User: The target is large ribosomal subunit protein bL21 from Lactobacillales, or possibly one domain of it: MAAYAIIENGGKQYKVSAGDVIYVEKLDAAEGDKVVFDKVVFADGKVGAPYVEGVTVSGTVEKQGKEKKVVTFKYKPKKHSHAKQGHRQPYSKVVIDSIA

The starting nanobody, numbered sequentially along the chain, is: EVQLVESGGGLVQAGDSLRLSCTASGRTSSIYYVAWFRQAPGKEREFVSVIRLRSGRTDYADSVRGRFSISADSAKNTVYLQMNSLKPEDTAVYYCAVSTAGYMTSYTRLSTYDHWGQGTQVTVSS

Here is the predicted structure of the unmutated complex.
């Protein structure tokens, strides 16, 4: 039984177990949709070349949203000059349902 | 549950056309992707074409692009694969597959599809 898997999505890797919540680059999906991550680079002691065959990670989209990047402060915090330097970062909040 | 029935296979000559049908029954409202795969004798099952029902977007394997066309008739719960300019190398059992996932990172891999039909034989003689 795999305790975790490492998946690739959007050029990033995520270590996941069932029940985990991950934030990925926004998927073309609706809230409540099942999503399947089949780019599994590690699972059940197996290293993918490039991906482990026959293993997928399923999740459910809990939220589609946007977050600001962390604003970088170059001065003391009382400055009102922190115009937002970040851009909205579209994301999907995904609850991991299973590794199969 | 979802059940899939393929039809339309047969024996044809090189250059001929065939249209395959995949009719779904059961809990069809949660089907978001419908794909065709094929398996030639002695080979692994390979991706042929997919349609995403939500958007109508389609894609094809390079070996069939320009010759095959996938379409859907939602009123009949049926997806078609129009196969034109058939070649002997298109000889295979063709399978319909569906996914209830609203999104998939890859639609060309077998493991992403939840339900499969029984297959229909297409034989193209030279």
């Amino acid at each position: 039984m795999a305790a975790y898997a490492i998946i690739e999505n959007g050029g990033k890797q995520y270590k996941v177990s069932a029940g985990d919540v991950i934030y990925v680059e926004k998927l073309d999906a609706a809230e409540g949709d099942k999503v399947v991550f089949d780019k599994v680079v590690f699972a059940d002691g197996k290293v993918g070349a490039p991906y482990v065959e026959g293993v997928t990670v399923s999740g459910t989209v809990e939220k589609q949203g946007k977050e600001k990047k962390v604003v970088t402060f170059k001065y003391k915090p009382k400055k009102h000059s922190h115009a937002k330097q970040g851009h909205r970062q579209p994301y999907s909040k995904v609850v991991i349902d299973s590794i199969a | 549950e979802v059940q899939l029935v393929e039809s339309g296979g047969g024996l044809v000559q090189a250059g001929d056309s065939l249209r395959l049908s995949c009719t779904a029954s059961g809990r069809t409202s949660s089907i978001y992707y419908v794909a065709w795969f094929r398996q030639a004798p002695g080979k692994e099952r390979e991706f042929v074409s997919v349609i995403r029902l939500r958007s109508g977007r389609t894609d094809y394997a390079d070996s069939v692009r320009g010759r095959f066309s996938i379409s859907a008739d939602s009123a009949k719960n049926t997806v078609y694969l129009q196969m034109n300019s058939l070649k002997p190398e298109d000889t295979a059992v063709y399978y319909c597959a569906v996914s209830t996932a609203g999104y998939m990172t890859s639609y060309t891999r077998l493991s992403t599809y939840d339900h499969w039909g029984q297959g229909t034989q297409v034989t193209v003689s030279s």

Advisor: All structures and effects on binding here are computed predictions, not measurements.

User: Is the interaction with the target likely to be reinforced by A101P and T112P, both in the binder's CDR3?

Advisor: No, it is likely undermined. Neither the starting design nor this variant has a dependable position on the target, so contacts cannot explain the decline. Proline restricts the backbone and removes its amide hydrogen, but either edit could be responsible. The starting design remains the parent.

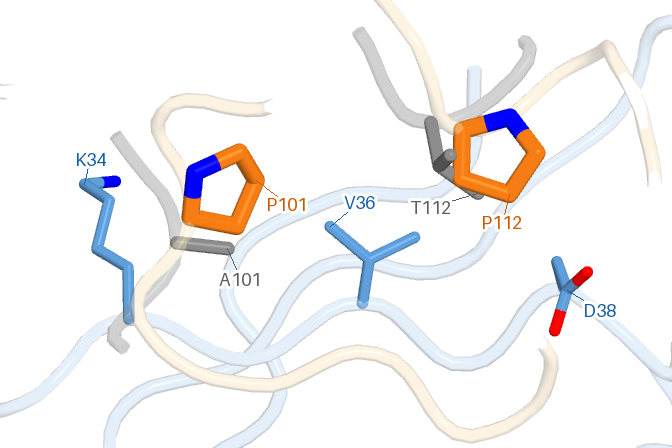
A101P and T112P are shown with target K34, V36 and D38, with old side chains gray, new ones orange and target residues blue. Each close-up shows one of several predicted models, with close polar atoms joined by dashes; the discussion ignores those that don't recur across predictions.

User: Is the predicted effect of S106T, in CDR3, positive, negative or null for affinity?

Advisor: Null, by the prediction. Threonine keeps serine's hydroxyl and adds a methyl group, a modest change. The binder's placement is uncertain with either residue, and the edit is not kept.

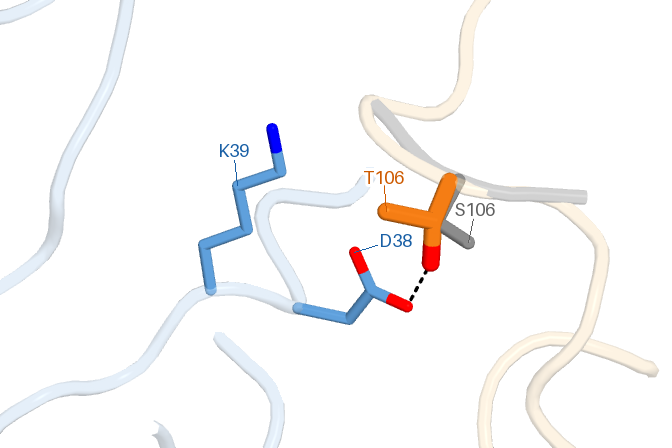
S106T is shown with target D38 and K39.

User: With Y103F and S106T together in CDR3, is the binder expected to attach better than before?

Advisor: No, it is expected to attach about as before. One edit removes a ring hydroxyl and the other adds a methyl, and the binder still finds no clear way to sit on the target. The parent is unchanged.

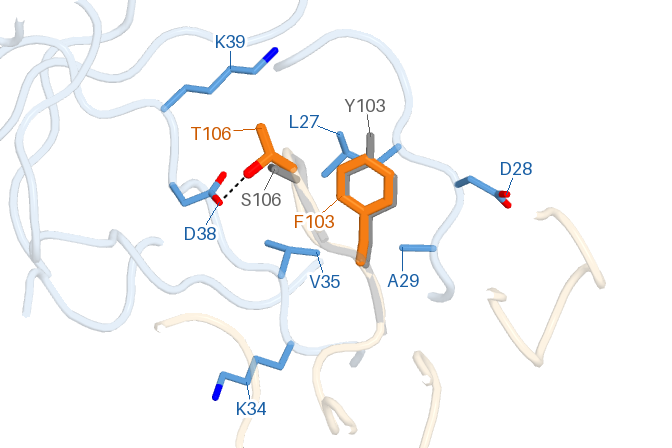
Y103F and S106T are shown with target L27, V35, D38 and K39.

User: How does Y103F alone compare with the parent?

Advisor: It probably matches the parent, and it is not adopted. Phenylalanine preserves the aromatic ring while making it less polar. With no reliable binding arrangement before or after, this says little about the ring's surroundings.

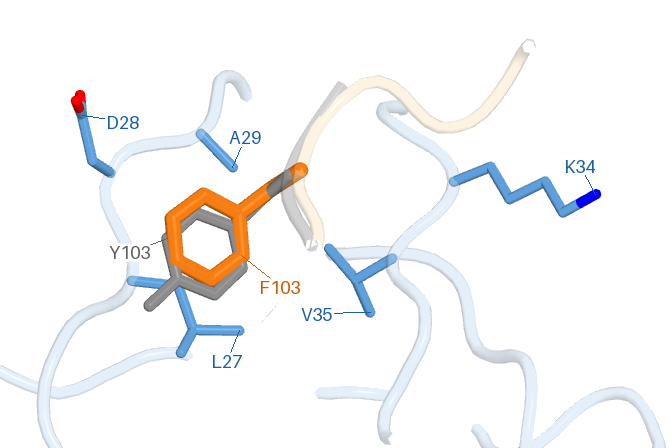
Y103F is shown with target L27, D28 and V35.

User: What happens to predicted affinity when R52E in CDR2 and A101S in CDR3 are introduced?

Advisor: Predicted affinity falls, so both are dropped. R52E reverses a charge, which could be costly against a target carrying many acidic residues, while A101S makes a small side chain polar. Neither complex is defined well enough to test that idea, and the edits cannot be separated.

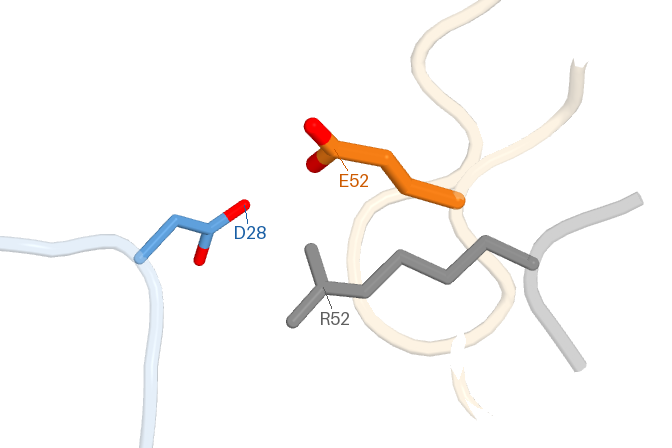
R52E is shown with target D28.

User: Do Y103N and D114G, both in CDR3, make the modelled association less stable?

Advisor: Yes, the modelled association becomes less stable. The binder gives up an aromatic ring and a negative charge, and glycine may loosen the loop. Its position stays unresolved, so no particular lost contact can be blamed. The parent stays.

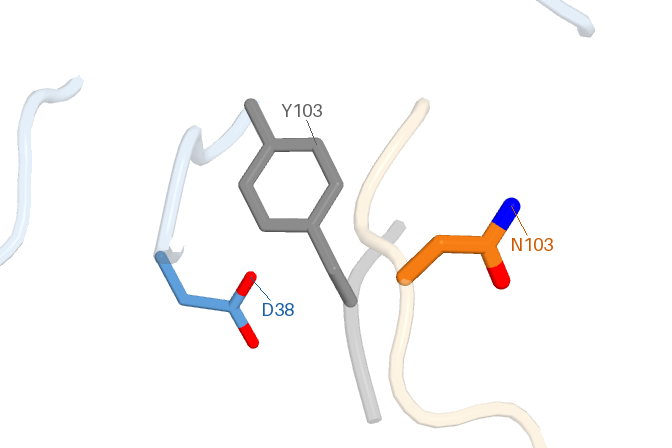
Y103N is shown with target D38, with the old binder overlaid on the new pose.

User: Is the interaction likely to be reinforced by R52Y and R54M in CDR2?

Advisor: No, it is likely undermined, and neither edit is kept. Both replace a positive side chain with a neutral, more hydrophobic one. Weaker attraction to the target's acidic groups is a possible reason, though there are no trustworthy contacts to confirm it.

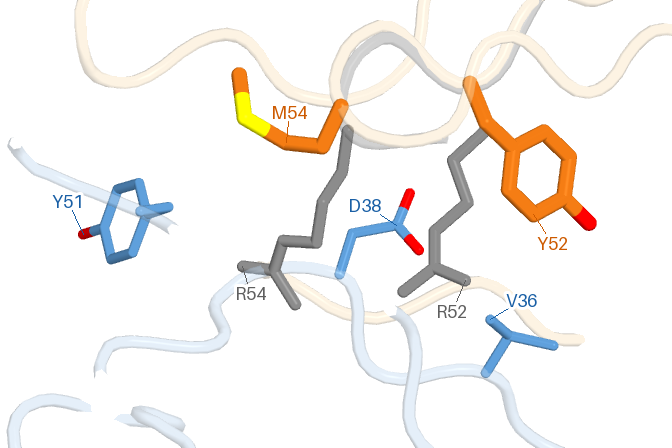
R52Y and R54M are shown with target V36, D38 and Y51, with the old binder overlaid on the new pose.

User: Is the computed effect of T100N and S106D, in CDR3, positive, negative or null for affinity?

Advisor: The computed effect is positive. Where the parent has no settled placement, this variant docks in a defined way. Binder N100 just grazes target K34, while binder D106 rests against target D38 and hydrogen-bonds to it through its own backbone.

Two neighboring aspartates would normally repel, and a backbone bond does not require aspartate, so these contacts do not fully explain the gain. Neither edit can take the credit alone. Both are carried forward in the new parent.

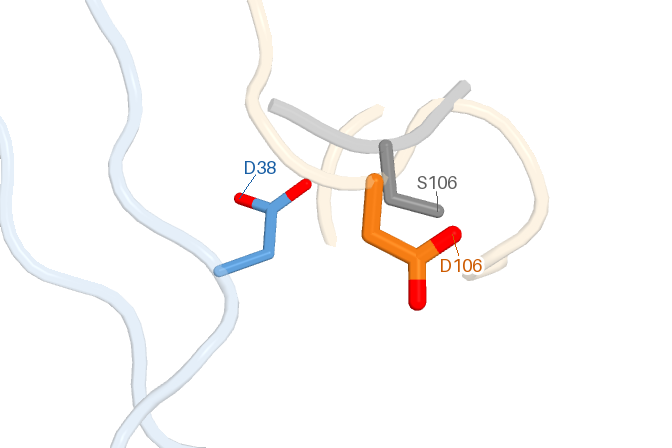
S106D is shown with target D38.

User: After R52K in CDR2 and T112P in CDR3, is the binder predicted to attach better?

Advisor: Yes, it is predicted to attach far better. Binder R52 lies against target D28, forming a salt bridge and a hydrogen bond to its backbone, whereas K52 holds no consistent contact in this variant. Binder P112 sits against target V36 and D38, as T112 does in the parent. Nearby, binder T105 lets go of target F37 and the D38 backbone and hydrogen-bonds to the backbone of target V36.

Proline may stiffen CDR3 in a shape that suits the target's strand. That is only an inference, since the edits come together and the earlier variant pairing T112P with A101P fares worse. This variant becomes the parent.

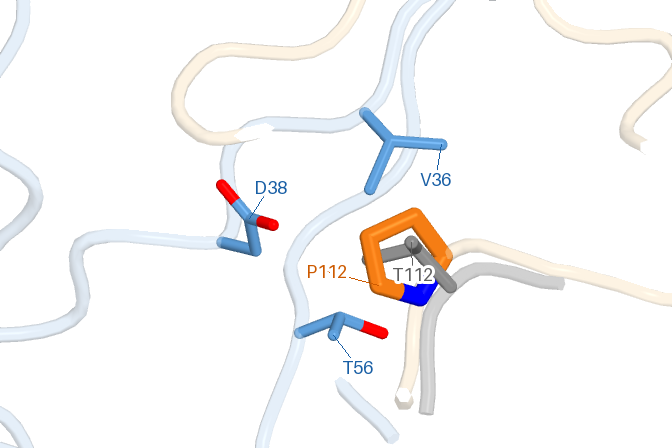
T112P is shown with target V36, D38 and T56.

User: How does A101P alone, in CDR3, compare with this parent?

Advisor: It probably underperforms the parent by a wide margin. Binder A101 nestles against target K34, but with proline the binder no longer has a well-defined place on the target. The next binder residues, G102 and Y103, pair backbone to backbone with target K34 and V36, much as neighboring strands do. Proline plausibly distorts this stretch, which would also fit its earlier poor showing alongside T112P. A101 stays.

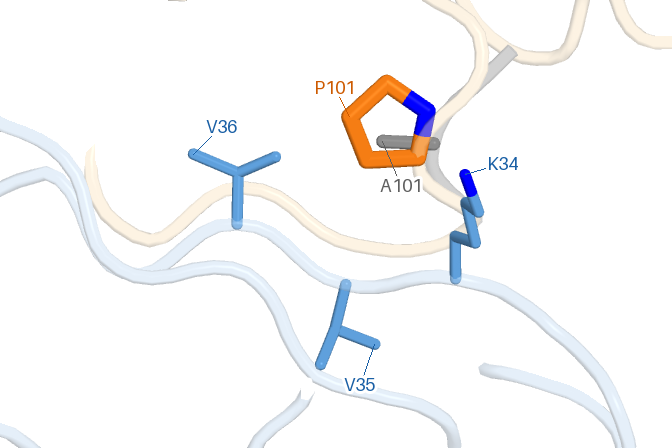
A101P is shown with target K34, V35 and V36.

User: What happens to expected affinity when S55N in CDR2 and G102R in CDR3 are introduced?

Advisor: Expected affinity falls sharply. In the parent, binder S55 makes no lasting contact, while binder G102 shares a backbone hydrogen bond with target K34. The variant's docking becomes uncertain. Glycine allows backbones to approach closely, so a bulky arginine is the likelier culprit, although S55N is not tested separately. Both are discarded.

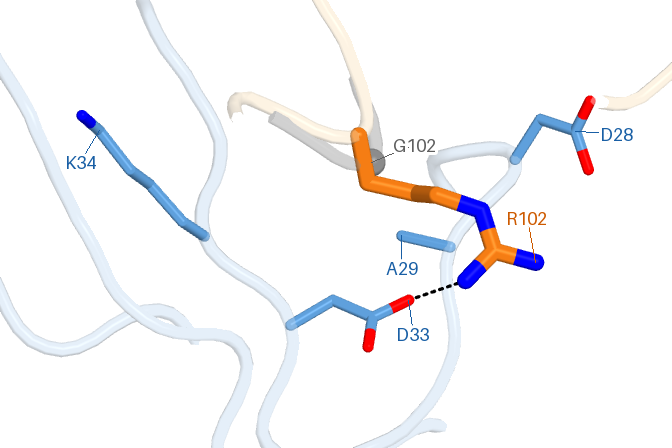
G102R is shown with target D28, D33 and K34.

User: Do R57N in CDR2 and P112T in CDR3 make the predicted association less stable?

Advisor: Yes, the predicted association becomes much less stable. Binder R57 forms a salt bridge with target D28, and the shorter, neutral N57 keeps no regular contact. Binder P112 leans on target V36 and D38, whereas T112 hydrogen-bonds to D38. Binder T105 also moves back, losing the target's V36 backbone while touching F37 and bonding to D38.

The new hydrogen bonds evidently do not compensate. The lost charge pair, a more flexible CDR3 or both could account for the decline. The parent keeps R57 and P112.

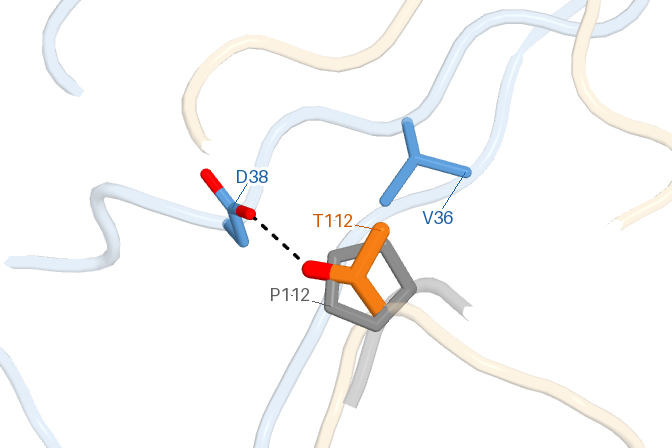
P112T is shown with target V36 and D38.

User: Is the interaction likely to be reinforced by N100Y and G102L in CDR3?

Advisor: No, it is likely undermined, and severely. Binder N100 brushes target K34 and binder G102 bonds to its backbone, but with both enlarged the complex has no dependable arrangement. Both variants that replace G102 lose their defined docking, suggesting little room there, though each carries another edit. The parent is retained.

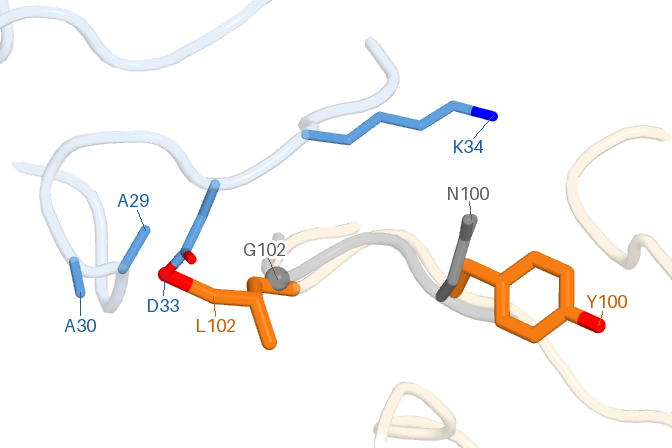
N100Y and G102L are shown with target A29, A30, D33 and K34.

User: On the current parent, is the modelled effect of Y103F in CDR3 positive, negative or null for affinity?

Advisor: The modelled effect is positive. Like tyrosine, binder F103 lies against target L27 and V35 and shares a backbone hydrogen bond with target V36. The gains appear elsewhere: binder A101 now touches target V36, the backbone of binder T105 bonds to target D38, and binder R109 forms a salt bridge with D38.

A ring without a hydroxyl probably suits the hydrophobic leucine and valine better, letting the loop settle. The same edit makes no apparent difference in the starting design, so its value seems to depend on an interface already being in place. F103 joins the parent.

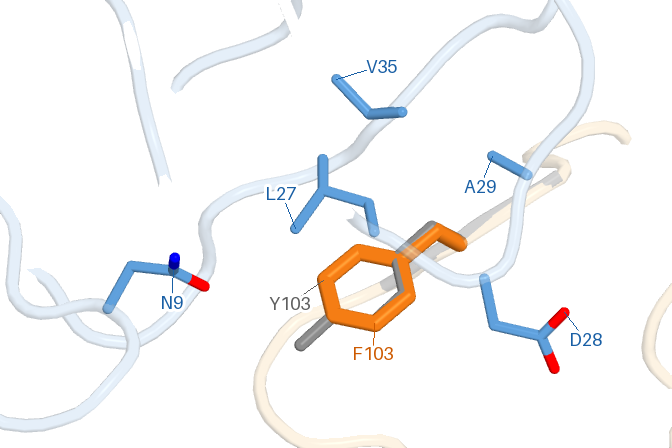
Y103F is shown with target N9, L27, D28 and V35.

User: After N100Y alone, in CDR3, is the binder expected to attach better?

Advisor: No, it is expected to attach far less well. In this parent, binder N100 hydrogen-bonds to target K34, while Y100 makes no steady contact. Binder A101 loses touch with target V36, and binder F103 picks up target D28. Binder T105 gives up its bond to the target's V36 backbone and its own backbone's bond to D38, instead meeting F37 and the D38 backbone.

Asparagine's compact amide appears well placed to accept a hydrogen bond from the lysine, and the large ring may displace the loop. N100 stays.

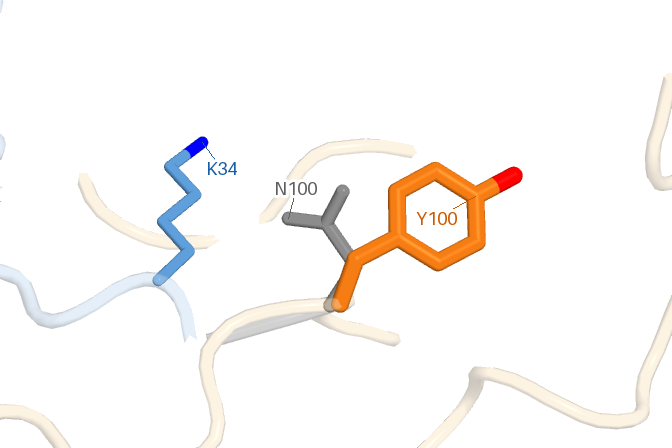
N100Y is shown with target K34.

User: How do R54S in CDR2 and S111P in CDR3 compare with the parent?

Advisor: The variant probably underperforms the parent by a large margin. Binder R54 makes a salt bridge with target D33, and S54 has no persistent contact. Binder S111 skims target D38, V55 and T56, while P111 skims only T56. The backbone of binder T105 loses its bond to target D38, and binder R109 loses its bond to the target's V52 backbone, though binder F103 gains contact with target D28.

The missing charge pair and a proline-induced shift in CDR3 are both plausible causes. Neither edit is kept.

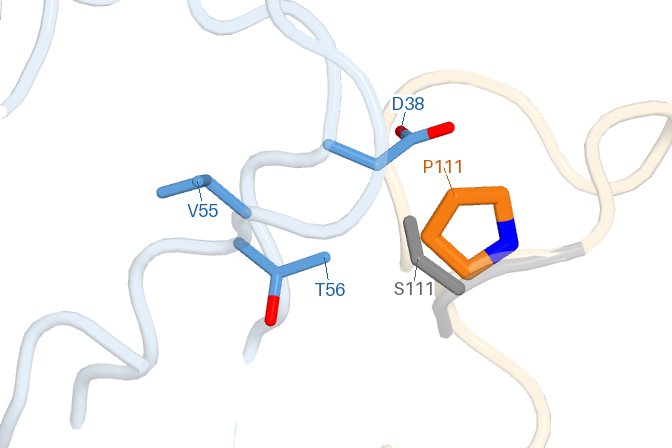
S111P is shown with target D38, V55 and T56.

User: Which design is best overall?

Advisor: It is the one carrying R52K, T100N, Y103F, S106D and T112P, which has a confidently modelled interface and is predicted to bind far better than the start.

Its sequence is: EVQLVESGGGLVQAGDSLRLSCTASGRTSSIYYVAWFRQAPGKEREFVSVIKLRSGRTDYADSVRGRFSISADSAKNTVYLQMNSLKPEDTAVYYCAVSNAGFMTDYTRLSPYDHWGQGTQVTVSS

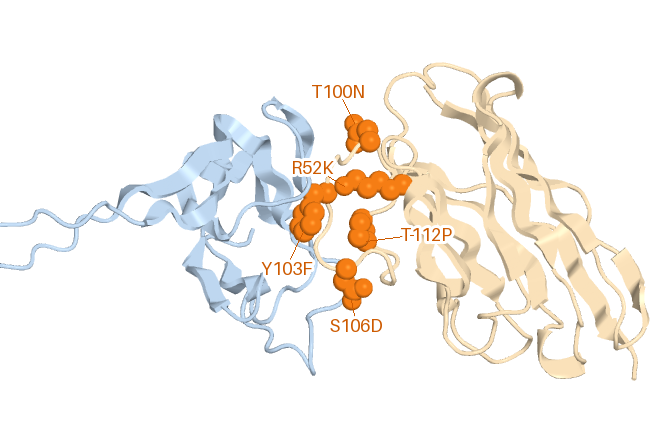
The whole final complex is shown with the target pale blue, the binder pale orange and the side chains that differ from the start as orange spheres.

User: What does this target want from a binder?

Advisor: The predictions favor a CDR3 that runs along the target's strand at K34 to V36, held by backbone hydrogen bonds from binder G102, F103 and T105. They favor small residues at binder 101 and 102, and a nonpolar aromatic ring at 103 against target L27 and V35. Target K34 is met by the compact amide of binder N100 and by a salt bridge from binder D114. Binder P112 rests on target V36 and D38. Binder D106 touches target K39 and bonds to D38 through its backbone, although the nearby like charge leaves it unclear whether aspartate is ideal.

Around that core, the predictions favor positive side chains facing the target's acidic residues. In the final model, binder K52 now joins R57 in pairing with target D28, binder R54 pairs with target D33, and binder R109 pairs with target D38 and E53 while lying against Y51.

The clearest things to avoid are proline at binder 101 and tyrosine at 100, each predicted to be very costly on its own. Bulk at 102, proline at 111 and removal of positive charge from CDR2 also look unfavorable, though that evidence comes only from paired edits.